Researcher: The target is a response regulatory domain-containing protein from Aestuariivirga: MEKRLRSARVELLDQCLVVEDDSIIRLDLEQTLKGFGLKHVHGASTLEAAAEIISSSPIRFAVLDYNIGPSNTVAMAEALVASGVPALFLTAYGTSVELPESLSRMQVLAKPFSSELLAEAMLKELGRLSPPAEPDVCDGGCCV

The starting nanobody, numbered sequentially like the target, is: EVQLVESGGGLVQAGGSLRLSCVASGIISPNSRMAWYRQPPGNERDWVATILQGYSAAADSVKGRFTVSRDNAKNTLYLQMNSLEPEDTATYYCWDNEQGIWGQGTLVTVSS

Modeller: All structures and binding changes here are computed predictions, not measurements.

Researcher: Would a mutant with glutamine in place of Arg33 and arginine in place of Glu98 improve on our starting template?

Modeller: No, it's a predicted setback. In CDR1, Arg33 rests against the target's Leu126, which the shorter glutamine hardly reaches. In CDR3, Arg98 finds no lasting partner. The lost packing may matter, but the mutations aren't tested separately.

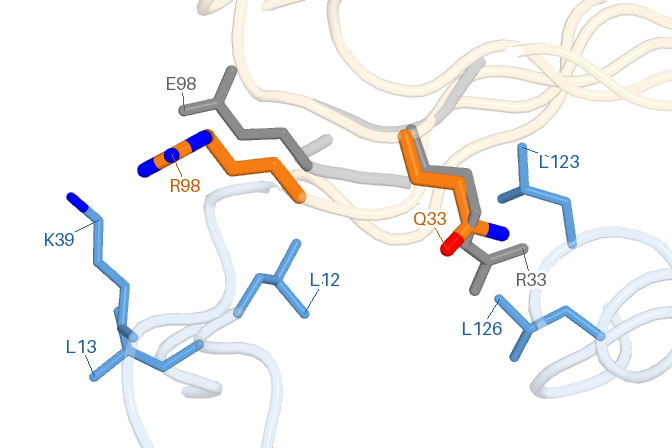
Gln33 and Arg98 near the target's Leu13, Lys39 and Leu126, with old side chains gray, new ones orange and target residues blue. The close-ups each come from a single predicted structure, whose polar contacts are dashed; the text goes by what most predictions agree on, which may be fewer bonds.

Researcher: Tell me whether isoleucine in place of Gln53, with lysine in place of Asn97, affects binding.

Modeller: It seems to: predicted binding weakens sharply. Ile53 in CDR2 still meets the target's Phe36, and Lys97 in CDR3 gains a salt bridge to its Asp14, so the contacts don't explain the drop.

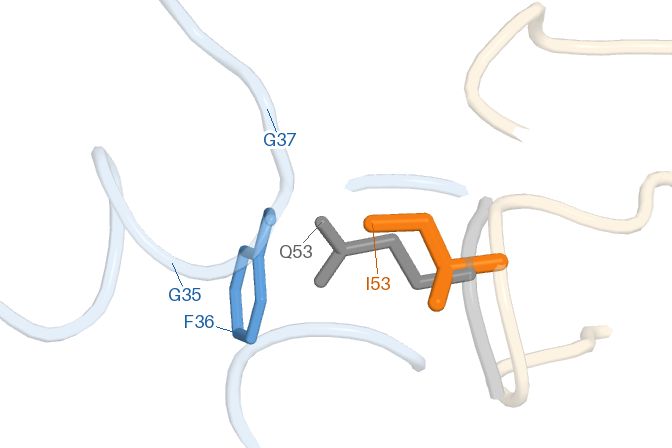
Isoleucine in place of Gln53, beside the target's Gly35, Phe36 and Gly37.

Researcher: Is binding preserved, improved or reduced with arginine in place of Tyr55 and glutamine in place of Gly100?

Modeller: Reduced, in the prediction. CDR2's Tyr55 lies across the target's Phe36, Glu116 and Ala119, while arginine keeps only Phe36, suggesting a broad ring fits better. Gln100 in CDR3 makes no stable contact.

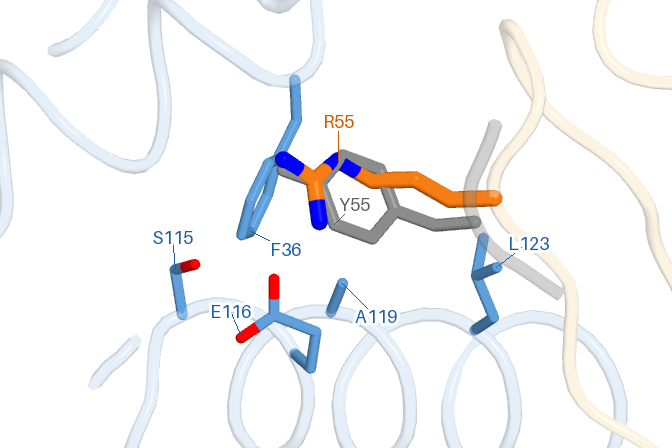
Arginine in place of Tyr55, near the target's Phe36, Glu116 and Ala119.

Researcher: What would you anticipate from glutamate in place of Asn31 and glutamine in place of Ala57?

Modeller: A steep decline in predicted binding. Position 31 in CDR1 has no steady partner either way. CDR2's Ala57 sits against the target's helix at Glu120 and Leu123; glutamine trades Glu120 for Lys124 and may be too large there.

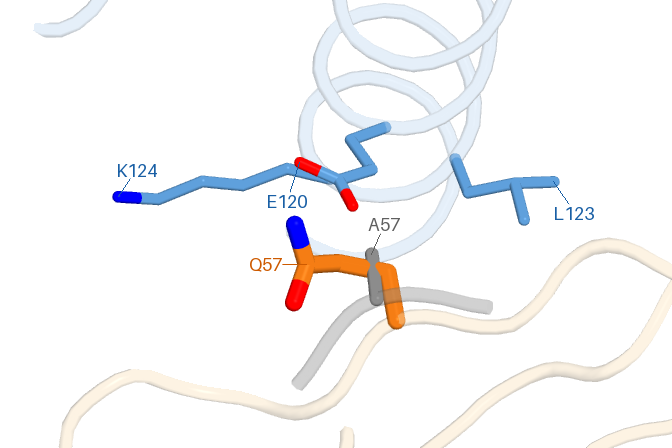
Glutamine in place of Ala57, by the target's Glu120, Leu123 and Lys124.

Researcher: Would threonine in place of Ser56 and arginine in place of Trp95 give us a better binder?

Modeller: Yes, a predicted improvement, and this mutant becomes the template. CDR3's Arg95 exchanges tryptophan's packing against the target's Pro132 for a salt bridge with its Glu11. That is the likelier cause, since CDR2's position 56 only grazes the target either way.

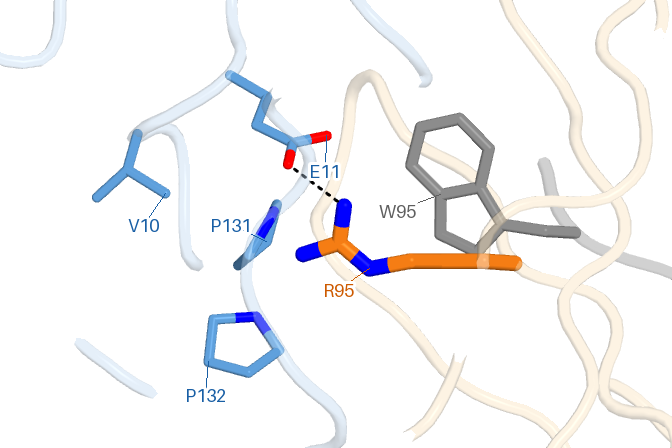
Arginine in place of Trp95, with the target's Glu11, Pro131 and Pro132.

Researcher: Does binding change with tyrosine in place of Leu52, threonine in place of Glu98, histidine in place of Gln99 and alanine in place of Gly100?

Modeller: It doesn't appear to in the model, so the template stays. Tyr52 in CDR2 keeps leucine's contact with the target's Leu123 and hydrogen-bonds to the Phe36 backbone. However, the binder's Gln53 loses its Gly35 hydrogen bond and Phe36 packing, perhaps cancelling the gain. The CDR3 mutations contribute little contact.

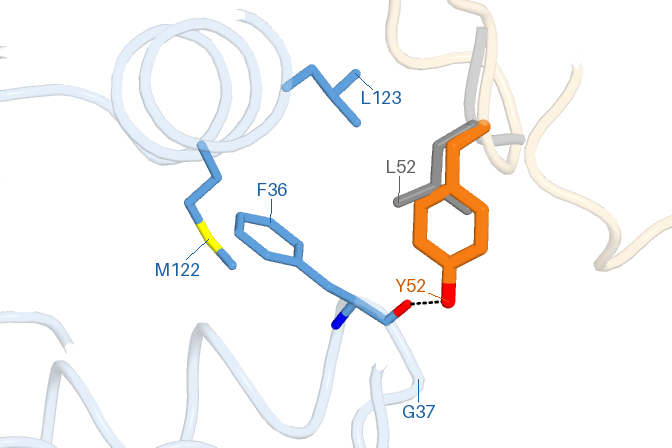
Tyrosine in place of Leu52, near the target's Phe36 and Leu123.

Researcher: How does binding fare with tryptophan in place of Arg95, leucine in place of Glu98, tyrosine in place of Gln99 and glutamine in place of Gly100?

Modeller: It's predicted to fall. Trp95 regains the target's Pro132 but forfeits the Glu11 salt bridge. Gln100 reaches the target's Arg9 and Leu12, while Leu98 and Tyr99 hold nothing. The binder also shifts, and its framework Trp47 leaves Leu123, so blame is hard to assign.

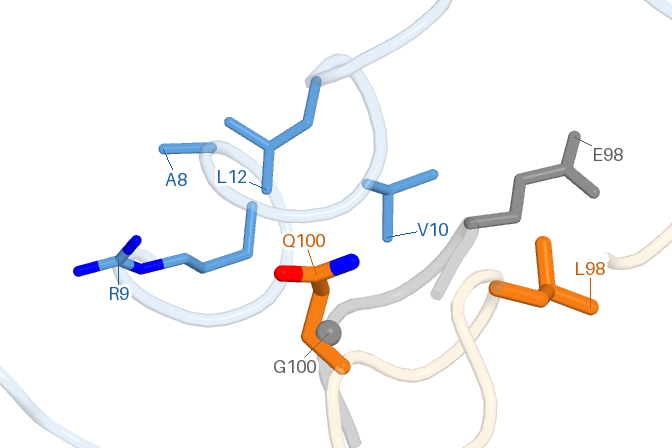
Gln100 and Leu98, near the target's Arg9 and Leu12.

Researcher: What would you expect from tryptophan in place of Leu52, glycine in place of Gln53, arginine in place of Thr56 and valine in place of Ala57?

Modeller: A large predicted decline. The nanobody lands elsewhere, with Trp52 and Val57 around the target's Ala51 and Ser55. Glycine lacks the side chain that met the target's Gly35 and Phe36, and the added bulk probably fits the original site poorly.

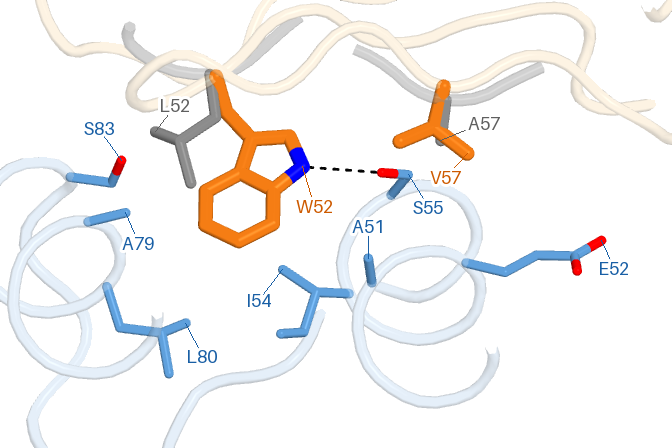
Trp52 and Val57 by the target's Ala51, Ile54 and Ser55, with the old binder laid onto the new pose.

Researcher: Would we gain from methionine in place of Tyr55, histidine in place of Ala57, histidine in place of Gln99 and glutamate in place of Gly100?

Modeller: No, a major predicted setback, with no reliable placement of the binder. Losing the tyrosine ring and crowding position 57 are plausible causes, but there are no trustworthy new contacts to check.

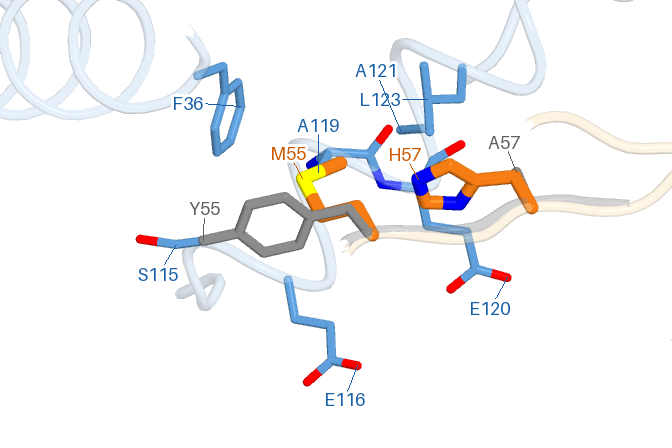
Met55 and His57 laid onto the earlier pose, near the target's Phe36, Glu120 and Leu123.

Researcher: Do isoleucine in place of Leu52 and alanine in place of Glu98 affect binding?

Modeller: They seem to: modelled binding weakens. The nanobody relocates, with Ile52 against the target's Ile54 and Ala79 instead of Leu123. Ala98 loses only faint contacts, so isoleucine's branching near the backbone may be the problem.

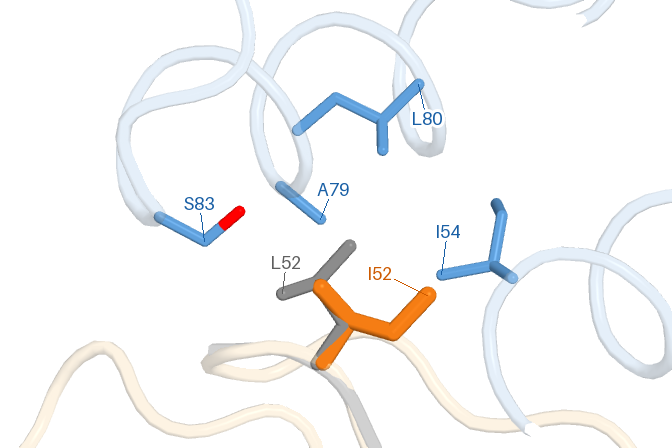
Isoleucine in place of Leu52 by the target's Ile54 and Ala79, with the old binder laid onto the new pose.

Researcher: Is binding preserved, improved or reduced with lysine in place of Leu52 and threonine in place of Ala58?

Modeller: Greatly reduced, by prediction, and the binder's position becomes uncertain. CDR2's Ala58 only skims the target's Lys124, so I suspect the charge placed against its hydrophobic Leu123.

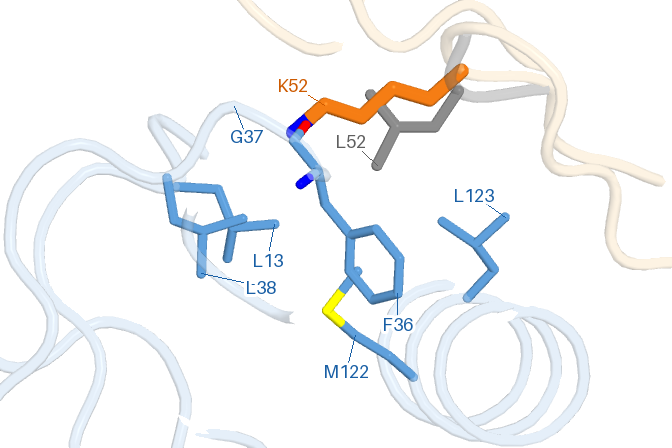
Lysine in place of Leu52, laid onto the earlier pose near the target's Phe36 and Leu123.

Researcher: What do you anticipate with glutamine in place of Gly54 and aspartate in place of Asn97?

Modeller: A predicted improvement, making this the template. The contacts give no clear reason: Gln54 in CDR2 has no steady partner, and Asp97, like asparagine, only brushes the target's Glu11. Elsewhere, the binder's Arg33 gains Leu13 and Ala57 gains Lys124, while Trp47 and Thr50 lose their packing against Leu123.

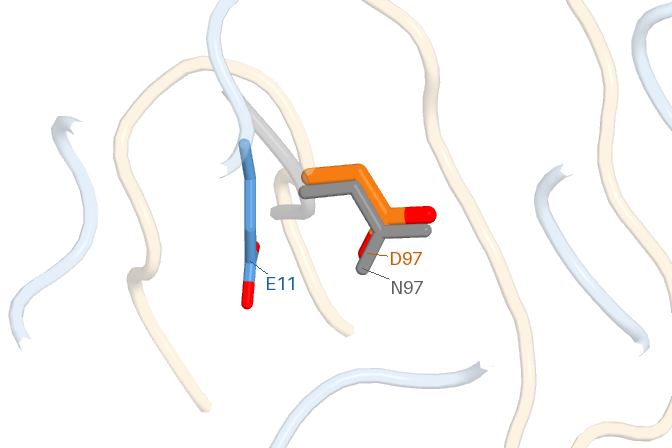
Aspartate in place of Asn97, near the target's Glu11.

Researcher: Would isoleucine in place of Arg33, serine in place of Thr50, tryptophan in place of Arg95 and aspartate in place of Gly100 improve on the template?

Modeller: Yes, predicted binding improves, and all four carry forward. Ile33 gives up a backbone hydrogen bond to the target's Glu11 but nestles among its Leu12, Leu13 and Leu123. CDR2's Ser50 meets Leu123, and Trp95 trades the Glu11 salt bridge for Leu12 and Pro132. Asp100 and the existing Asp97 both form salt bridges with the target's Arg9. Trp95 featured in a weaker mutant earlier, so its value probably depends on its neighbours.

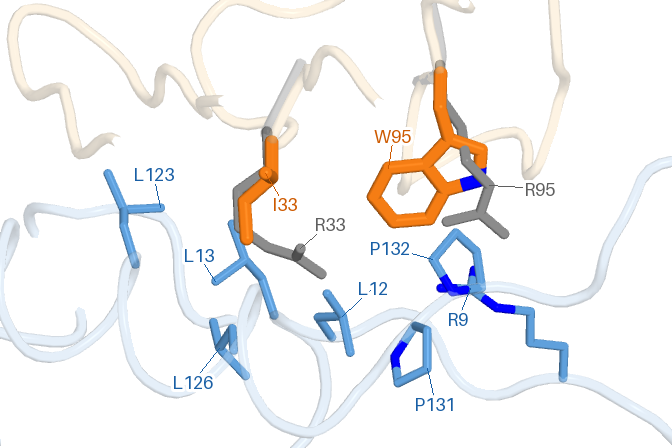
Ile33 and Trp95, with the target's Leu12, Leu13, Leu123 and Pro132.

Researcher: Tell me whether binding responds to arginine in place of Ile33, asparagine in place of Asp97, arginine in place of Glu98 and glycine in place of Asp100.

Modeller: It seems to: predicted binding weakens greatly. The salt bridges to the target's Arg9 vanish, and position 33 leaves Leu12 and Leu13. Arg98 turns a like-charge encounter with the target's Glu11 into a salt bridge, but approaches its positive Lys39 and apparently can't compensate.

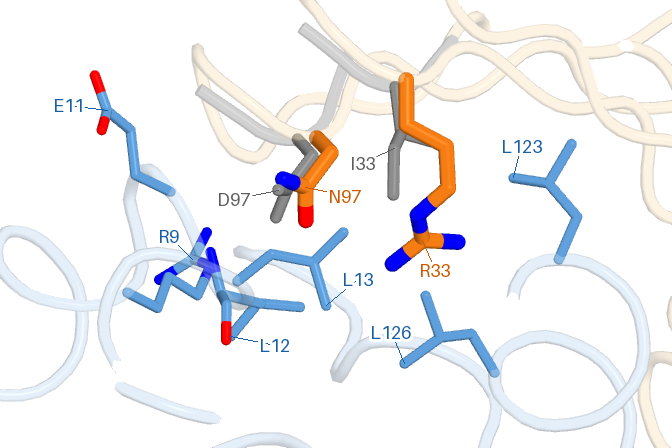
Asn97 and Arg33, near the target's Arg9, Leu12 and Leu13.

Researcher: What happens to binding with lysine in place of Ala57 and glycine in place of Asp100?

Modeller: The model has it strongly reduced, without a dependable pose. Glycine can't pair with the target's Arg9, and lysine may crowd the helix at Glu120 and Leu123. Either could be responsible.

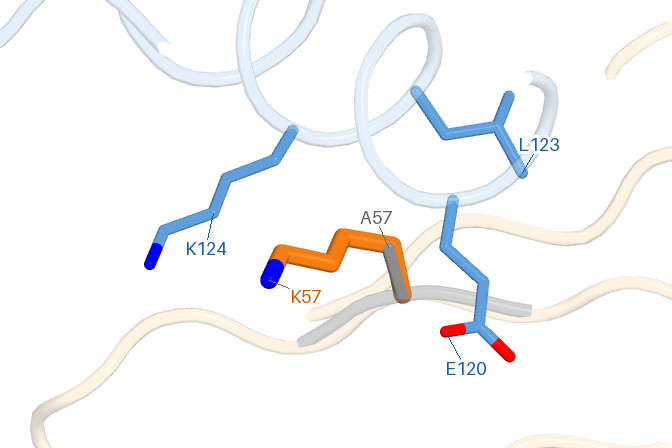
Lysine in place of Ala57, laid onto the earlier pose by the target's Glu120, Leu123 and Lys124.

Researcher: What would you expect with glutamine in place of Ile33 and glutamate in place of Asp97?

Modeller: A predicted decline. Polar Gln33 keeps only Leu123 among the target's leucines. Glu97 retains the charge yet loses the Arg9 salt bridge and backbone hydrogen bonds, suggesting aspartate's shorter length matters. The binder's Trp95 also slips off Leu12.

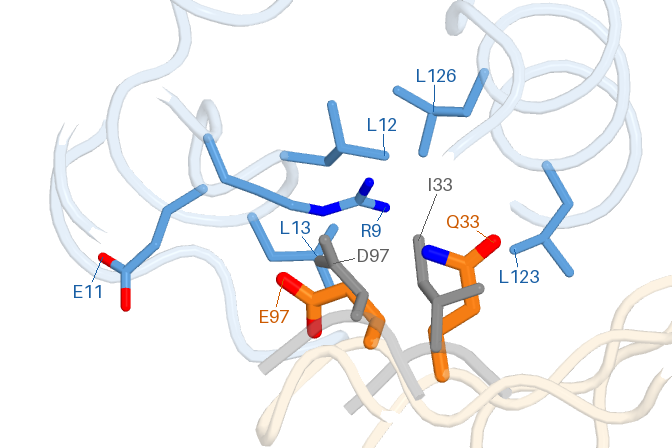
Glu97 and Gln33, near the target's Arg9, Leu12 and Leu13.

Researcher: Would glycine in place of Gln53 and glutamine in place of Asp100 be a step up?

Modeller: No, a setback in the prediction. Gly53 loses the hydrogen bonds to the target's Gly35 and Phe36 backbone. Neutral Gln100 touches Arg9 without a salt bridge, and the binder's Asp97 lets go of Arg9 too. A new bridge from framework Arg45 to the target's Glu134 apparently isn't enough.

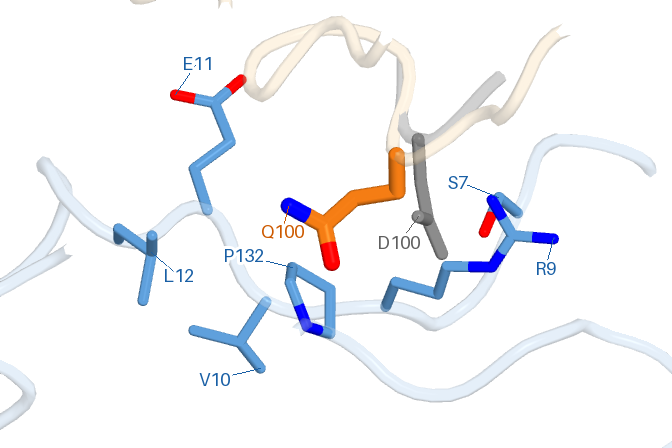
Glutamine in place of Asp100, beside the target's Arg9 and Leu12.

Researcher: Is binding affected by valine in place of Asn31, serine in place of Thr56, leucine in place of Asp97 and serine in place of Asp100?

Modeller: It seems so: predicted binding weakens. Leu97 keeps the target's Leu12, but neither it nor Ser100 can neutralize Arg9. Val31 loosens asparagine's contact with the target's Gly37, Ser56 changes little, and the binder's Ile33 and Trp95 lose Leu12.

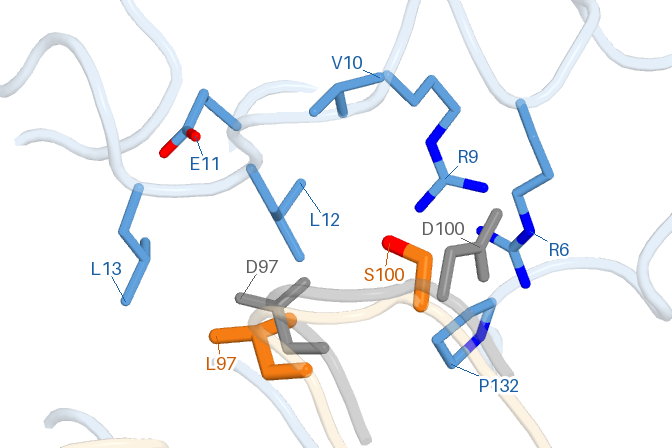
Leu97 and Ser100, near the target's Arg9 and Leu12.

Researcher: Which design comes out best?

Modeller: The template carrying Ile33, Ser50, Gln54, Thr56, Asp97 and Asp100, with Trp95 restored. It has a confidently modelled interface and is predicted to bind far better than the start: EVQLVESGGGLVQAGGSLRLSCVASGIISPNSIMAWYRQPPGNERDWVASILQQYTAAADSVKGRFTVSRDNAKNTLYLQMNSLEPEDTATYYCWDDEQDIWGQGTLVTVSS

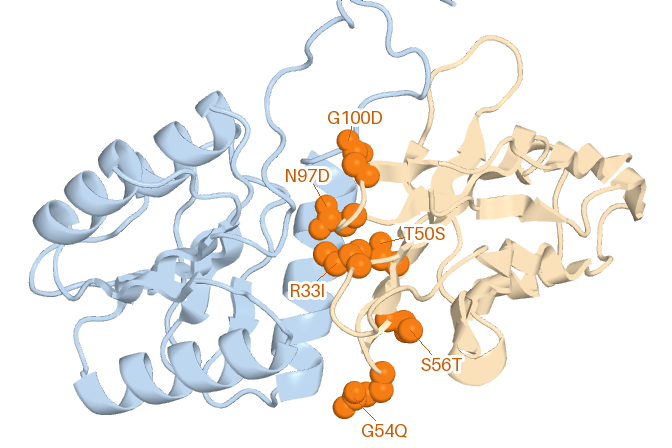
The final complex, target pale blue and binder pale orange, with side chains that differ from the start as orange spheres.

Researcher: What does this target want from a binder?

Modeller: The predictions favor hydrophobic side chains against its Leu12, Leu13 and Leu123, supplied by the binder's Ile33, Trp47, Leu52 and Trp95, and aspartates at 97 and 100 facing its Arg9. They also favor Gln53 for backbone hydrogen bonds, Tyr55 for covering the target's Phe36, and a small Ala57 against the helix. The framework adds Asp60, paired with the target's Lys124, and Tyr37 and Trp102 against its Pro132.

They argue against enlarging position 57, putting lysine or isoleucine at 52, and lengthening Asp97 or neutralizing the aspartate pair. Since the mutations always come in groups, each preference remains an inference.